# Minibinder substitutions against a bacterial DUF5655 domain-containing protein

Target, the DUF5655 domain-containing protein: MTSARGERILLEQYFSGRDLRSRELFDRVRSAIESIGPATMRVRRSQVAFRRRVAFAWTWLPGQYLRGDVAPLVLTIDLHRRDESPRWKEVVEPRPGRFTHHLELRSVADIDEQVLAWLVEAWGHAG

Starting minibinder: DLDRIRFARLYYMGAFDDEMDEADLSGEERAEVSRISGEIRRLARAGDYPAALSLAIPAIRDFSPFLRPRLPFLESLQ

All structures and binding outcomes here were computed, and nothing was measured.

## Round 1: Ala44Phe + Phe73Thr

Introduced into the starting binder, Ala44Phe + Phe73Thr was a predicted improvement for binding. In binder helix 2, Ala44 had only grazed target Tyr65 and Leu66, whereas the larger Phe44 packed against Tyr65. In helix 4, position 73 traded a marginal contact with target Glu90 for packing on Pro94. The pair was carried forward in the parent, the best design so far.

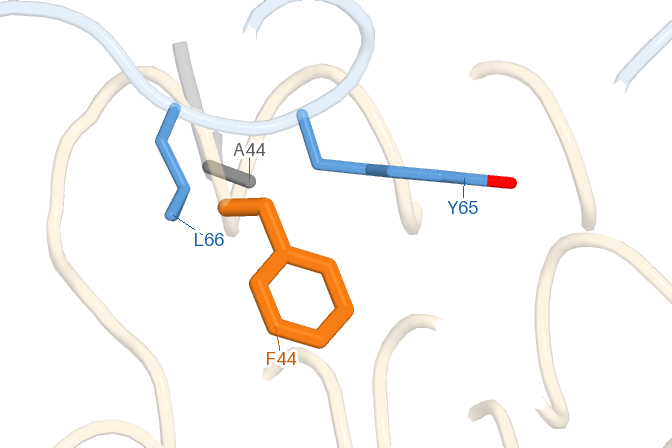
Ala44Phe beside target Tyr65 and Leu66, with the old side chain gray, the new one orange and target residues blue. In every panel, a dashed line is a polar contact in that particular model; a bond that most other predictions lack is treated as absent in the text.

## Round 2: Asp17Leu

Variant Asp17Leu behaved as an improved binder in the prediction and became the parent. In helix 1, Asp17 had hydrogen-bonded to target Tyr65, while Leu17 merely brushed Ser46. Elsewhere, binder Tyr12 gained a hydrogen bond to target Thr100, and binder Glu19 a salt bridge to target Arg44. Perhaps desolvating the aspartate had cost more than its hydrogen bond repaid.

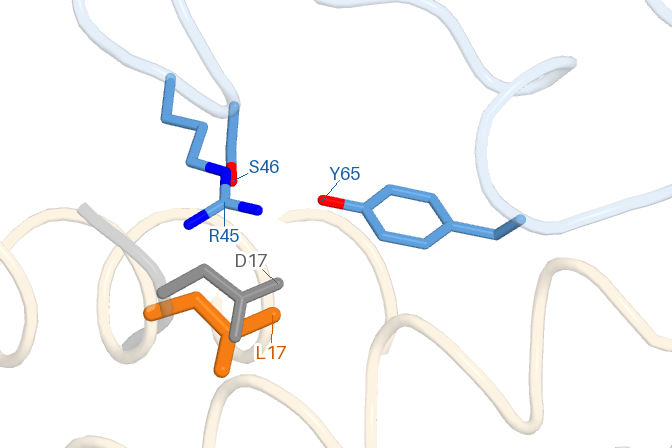
Asp17Leu with target Arg45, Ser46 and Tyr65.

## Round 3: Thr73Phe

Thr73Phe yielded a binder predicted to grip the target more firmly than the parent, and it was kept. Thr73 had no consistent contact by this stage, while the restored phenylalanine lay against target Val92 and Pro94, nonpolar partners well suited to a ring. This suggests that round 1 owed its gain to Ala44Phe, though that was never tested alone.

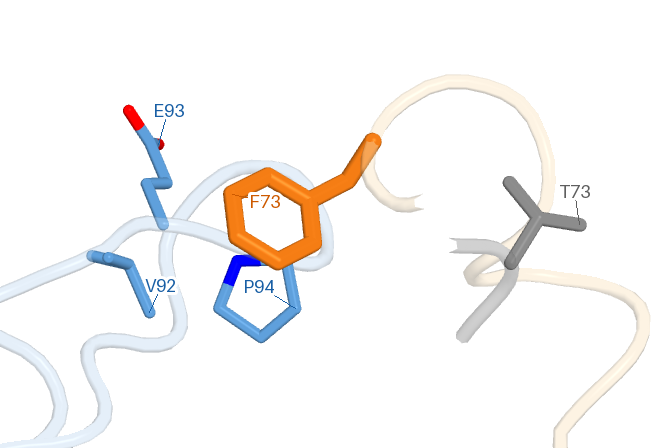
Thr73Phe near target Val92, Glu93 and Pro94, with the old binder laid onto the new pose.

## Round 4: Leu10Ala + Arg70His

After Leu10Ala + Arg70His, the binder was expected to bind more loosely, so the parent stayed. Ala10 in helix 1 still reached target Trp60, Tyr65 and Leu66, and His70 in helix 4 still met Pro94 and Arg95. The losses lay elsewhere: binder Phe7's backbone hydrogen bond to target Glu90, Ala8's packing on target Val92 and Tyr12's hydrogen bond to target Thr100.

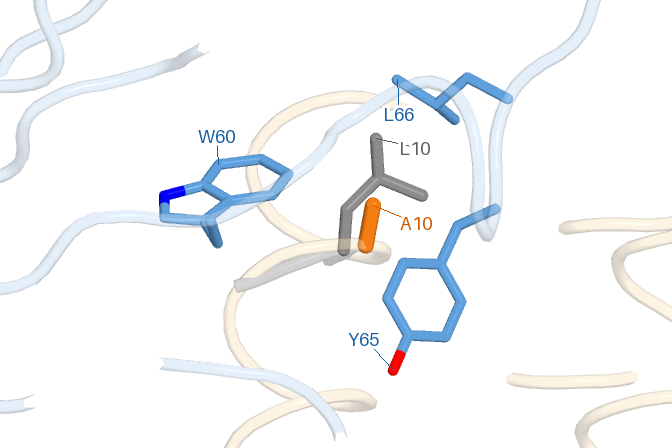
Leu10Ala with target Trp60, Tyr65 and Leu66.

## Round 5: Arg70His

In silico, Arg70His alone lowered affinity sharply and was dropped. Histidine removed a positive charge from beside target Arg95, but also stopped packing against it, keeping only Pro94. Binder Phe7 and Ala8 lost their backbone hydrogen bonds to target Glu90, so poorer seating of helix 1 may have outweighed any electrostatic relief in this parent.

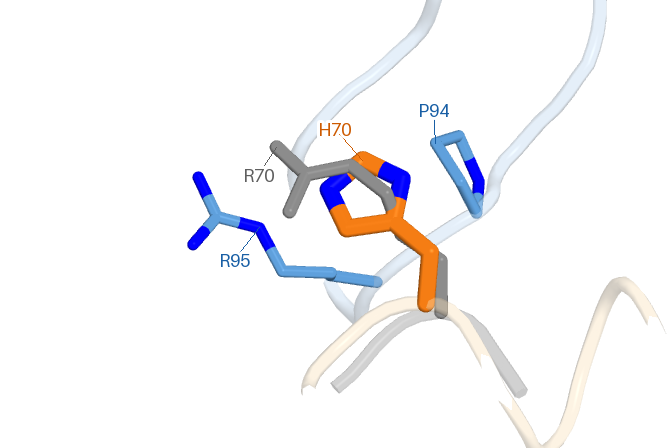
Arg70His beside target Pro94 and Arg95.

## Round 6: Leu10Ala

For predicted binding, Leu10Ala alone was harmful, and it was not kept. Leucine had spanned target Trp60, Tyr65 and Leu66, while alanine reached only Leu66. The backbone bonds to target Glu90 disappeared again. A methyl group was probably too small for this hydrophobic patch with the surrounding binder residues unchanged.

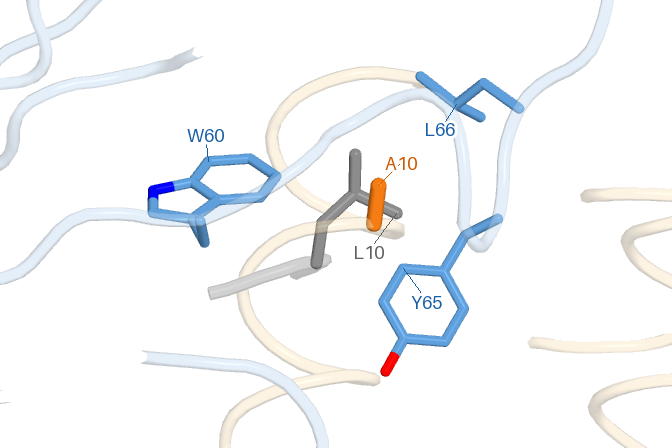
Leu10Ala shown with target Trp60, Tyr65 and Leu66.

## Round 7: Leu2Val + Ala15Leu + Tyr49Gly + Arg70Pro

Introduced together, Leu2Val + Ala15Leu + Tyr49Gly + Arg70Pro was a setback for modelled binding, leaving the parent in place. In helix 1, Val2 kept target Leu66 but lost Asp69 and Val70, and Leu15 only skimmed target Arg44 and Gln47. Gly49 in helix 3 gave up target Leu66, and Pro70 let go of Pro94 and Arg95. Reduced packing is a plausible cause, but no single substitution can be blamed.

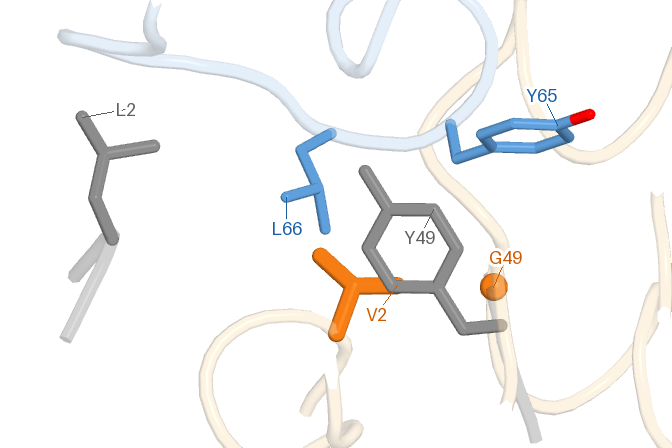
Leu2Val + Tyr49Gly near target Tyr65 and Leu66, with the old binder laid onto the new pose.

## Round 8: Asp18Leu

Variant Asp18Leu behaved as a severely compromised binder in the prediction and was discarded. From helix 1, Asp18 had hydrogen-bonded to the target loop backbone at Arg45, Ser46 and Gln47, and to the Ser46 side chain. Leucine's side chain cannot accept hydrogen bonds, so an anchor was probably lost. The variant could not be placed reliably, leaving its contacts unknown.

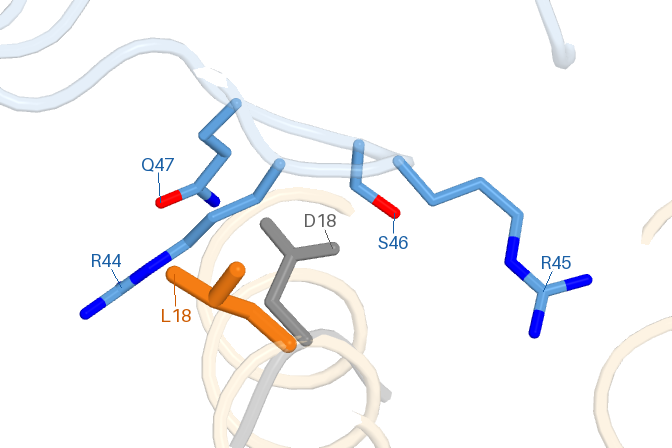
Asp18Leu laid onto the earlier design's pose, with target Arg44, Arg45, Ser46 and Gln47.

## Round 9: Tyr11Gly

Tyr11Gly yielded a binder computed to grip far less firmly than the parent, which stayed. This helix 1 tyrosine had nestled against target Gln47, Trp58, Trp60, Thr76, Thr100 and His102. Glycine retained only the backbone hydrogen bond to Gln47, presumably leaving a broad, partly aromatic surface uncovered.

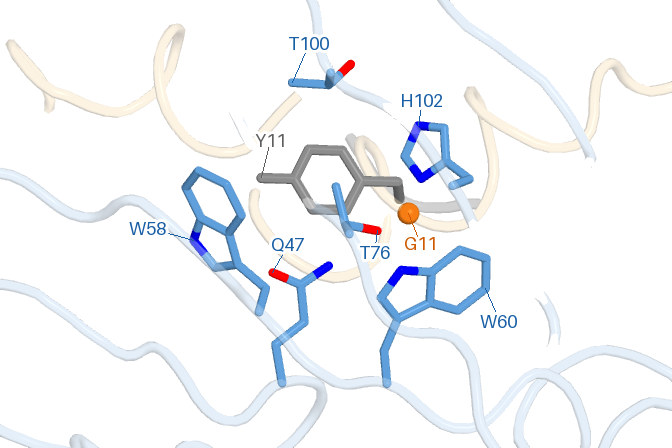
Tyr11Gly with target Gln47, Trp58, Trp60, Thr76, Thr100 and His102.

## Round 10: Tyr11Asn + Glu22Asp + Arg41Asp + Arg70Trp

After Tyr11Asn + Glu22Asp + Arg41Asp + Arg70Trp, predicted binding was much looser, and the set was dropped. Asn11 packed against only target Trp60 and His102. The shorter Asp22 kept the salt bridge to target Arg44 but lost the one to Arg42. Asp41 in helix 2 lost touch with target Arg45, while Trp70 preserved the packing on Pro94 and Arg95. The result fits a need for the ring at binder position 11 without isolating it.

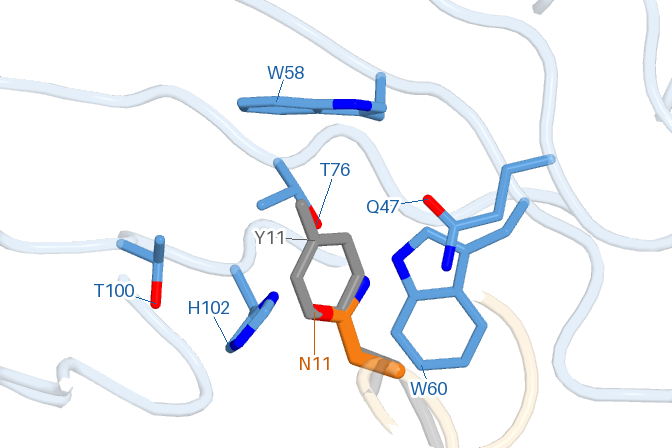
Tyr11Asn with target Gln47, Trp58, Trp60, Thr76, Thr100 and His102.

## Round 11: Leu10Ala + Met13Phe + Phe44Ala + Arg70His

In silico, Leu10Ala + Met13Phe + Phe44Ala + Arg70His raised affinity, and all four entered the parent. Phe13 in helix 1 packed against target Tyr65, where methionine had made no lasting contact, and Ala44 withdrew from that tyrosine. Ala10 touched only target Leu66, and His70 only Pro94. The pose shifted: the backbone bonds to target Glu90 were lost, binder Arg4 formed a salt bridge with it, and binder Arg6 and Arg9 hydrogen-bonded to the target backbone at Arg67 and Tyr65, respectively.

Two of these substitutions had hurt on their own, so context evidently mattered. Phe13 may have taken over from Phe44 in a pose that tolerated them, but its contribution was not isolated.

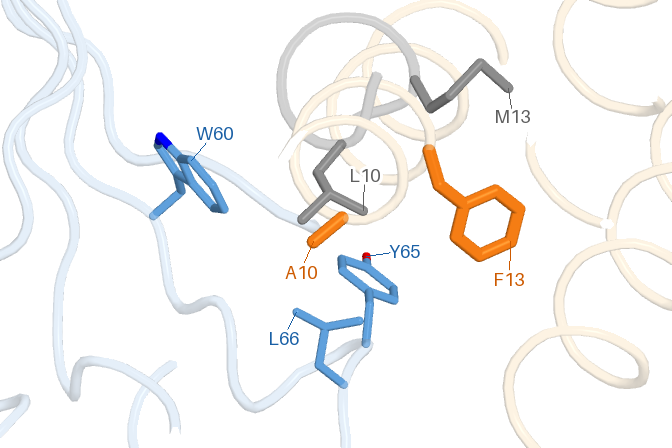
Leu10Ala + Met13Phe with target Trp60, Tyr65 and Leu66.

## Round 12: Asp62Arg

For modelled binding, Asp62Arg was very harmful and was rejected. Neither side chain at this helix 3 position made a consistent target contact, so the contacts do not explain the drop. The charge reversal might have disturbed the binder itself.

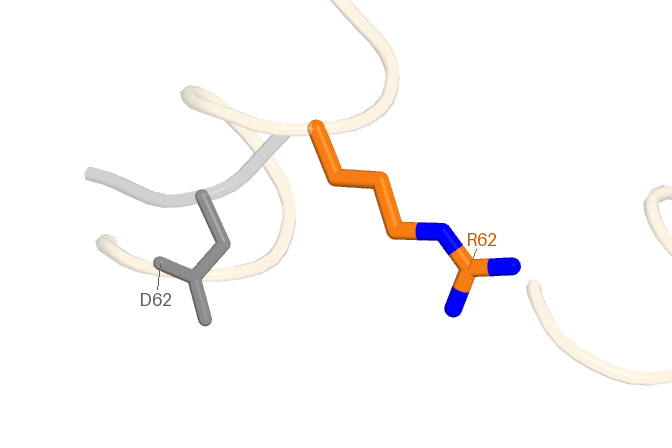
Asp62Arg, with no target residue close enough to draw.

## Round 13: Phe73Tyr

Introduced into this parent, Phe73Tyr was a major predicted setback and was not kept. The ring stayed on target Val92 but exchanged packing on Glu90 for a hydrogen bond. Binder Asp3 lost its salt bridge to target Lys89, Arg6 its bond to target Arg67, and Phe13 its packing on target Tyr65. Accommodating the hydroxyl may have pulled helix 1 out of position.

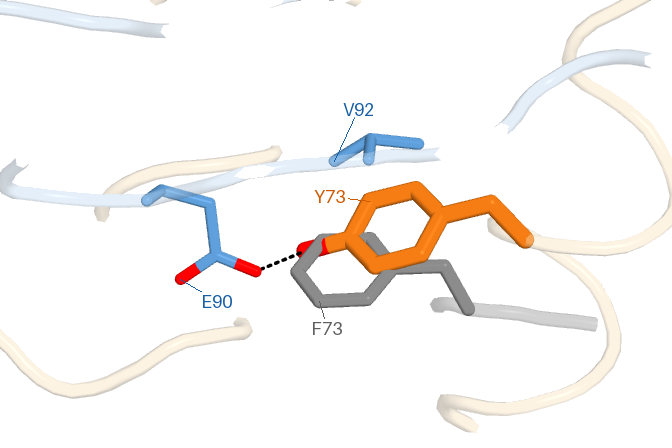
Phe73Tyr beside target Glu90 and Val92.

## Round 14: Pro69Glu

Variant Pro69Glu behaved as a much poorer binder in the calculation, so the parent remained. Pro69 in helix 4 had rested against target Pro94 and Arg95, and the variant gave no trustworthy pose. Glutamate could in principle pair with that arginine, but proline's compact, rigid ring seems to have mattered more.

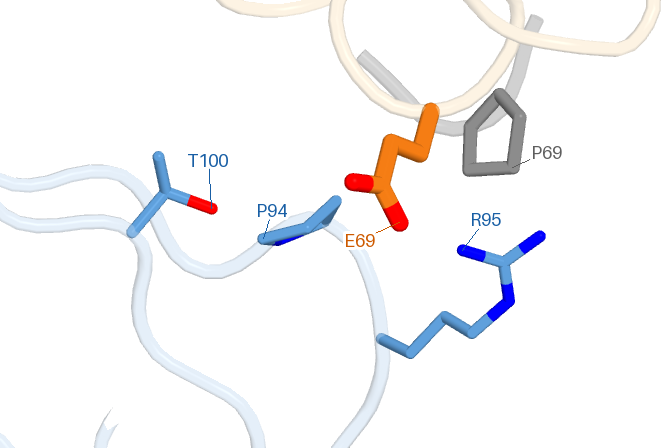
Pro69Glu laid onto the earlier design's pose, with target Pro94, Arg95 and Thr100.

## Round 15: Ala15Val

Ala15Val yielded a binder expected to hold the target far less firmly, and it was dropped. Both residues at this helix 1 position only grazed target Gln47, so the contacts offer no explanation. Valine's lower helix propensity is one possibility.

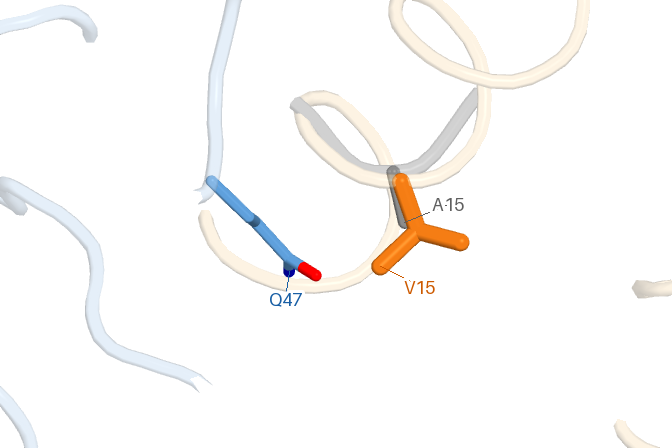
Ala15Val beside target Gln47.

## Round 16: Phe7Asp + Phe73Leu

After Phe7Asp + Phe73Leu, the binder was predicted to bind much more loosely, and the parent stood. Phe7 in helix 1 had packed against target Trp60, Val74, Lys89, Glu90, His102 and Glu104. Asp7 kept only Lys89, forming a salt bridge as binder Asp3 lost its own. Leu73 retained target Val92 but not Glu90. Losing the Phe7 ring probably dominated, although the substitutions were not separated.

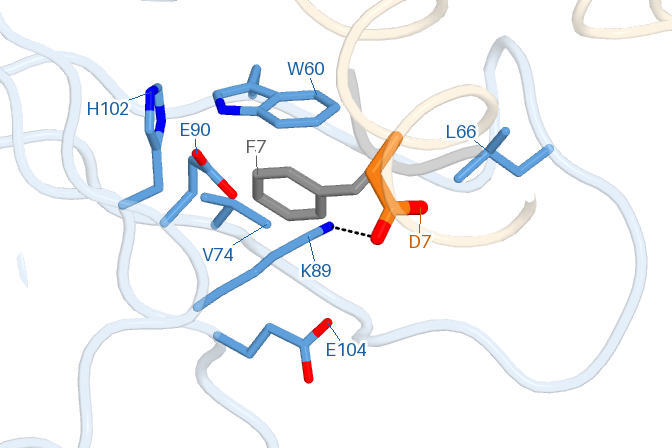
Phe7Asp with target Trp60, Leu66, Val74, Lys89, Glu90, His102 and Glu104.

## What this target wants from a binder

The best design came from round 11 and was predicted to bind far better than the start. Its net changes were Leu10Ala + Met13Phe + Asp17Leu + Arg70His.

Final sequence: DLDRIRFARAYYFGAFLDEMDEADLSGEERAEVSRISGEIRRLARAGDYPAALSLAIPAIRDFSPFLRPHLPFLESLQ

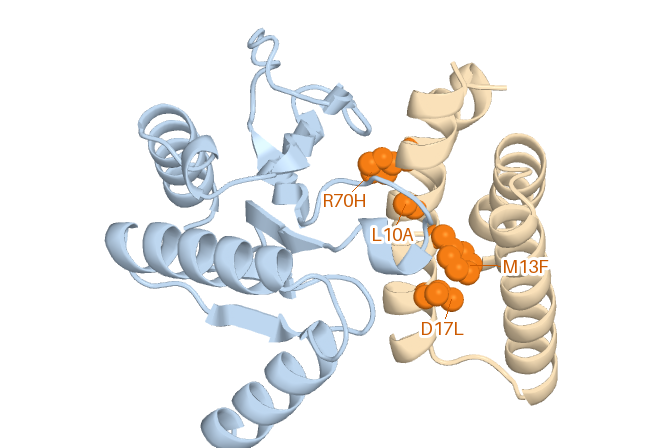
The final complex, with the target pale blue, the binder pale orange and side chains that differ from the start as orange spheres.

The predictions favor an interface carried by binder helix 1, with aromatic Phe7 and Tyr11 covering the target strands around Trp60 and His102. They also favor Asp18 as a hydrogen-bond acceptor for the target loop from Arg45 to Gln47, and leucine over aspartate at binder position 17. In the best model, Phe13 and Leu17 covered target Tyr65, while acidic Asp21 and Glu22 paired with the target's Arg42, Arg44 and Arg45 cluster. In helix 4, the preferred residues are nonpolar Pro69 against target Pro94 and Phe73 against target Val92.

The predictions argue against removing those rings, making binder position 18 hydrophobic, adding a hydroxyl at 73, or introducing Val15, Arg62 or Glu69. Ala10 and His70 were favored only alongside Met13Phe + Phe44Ala, so they are best treated as part of that set.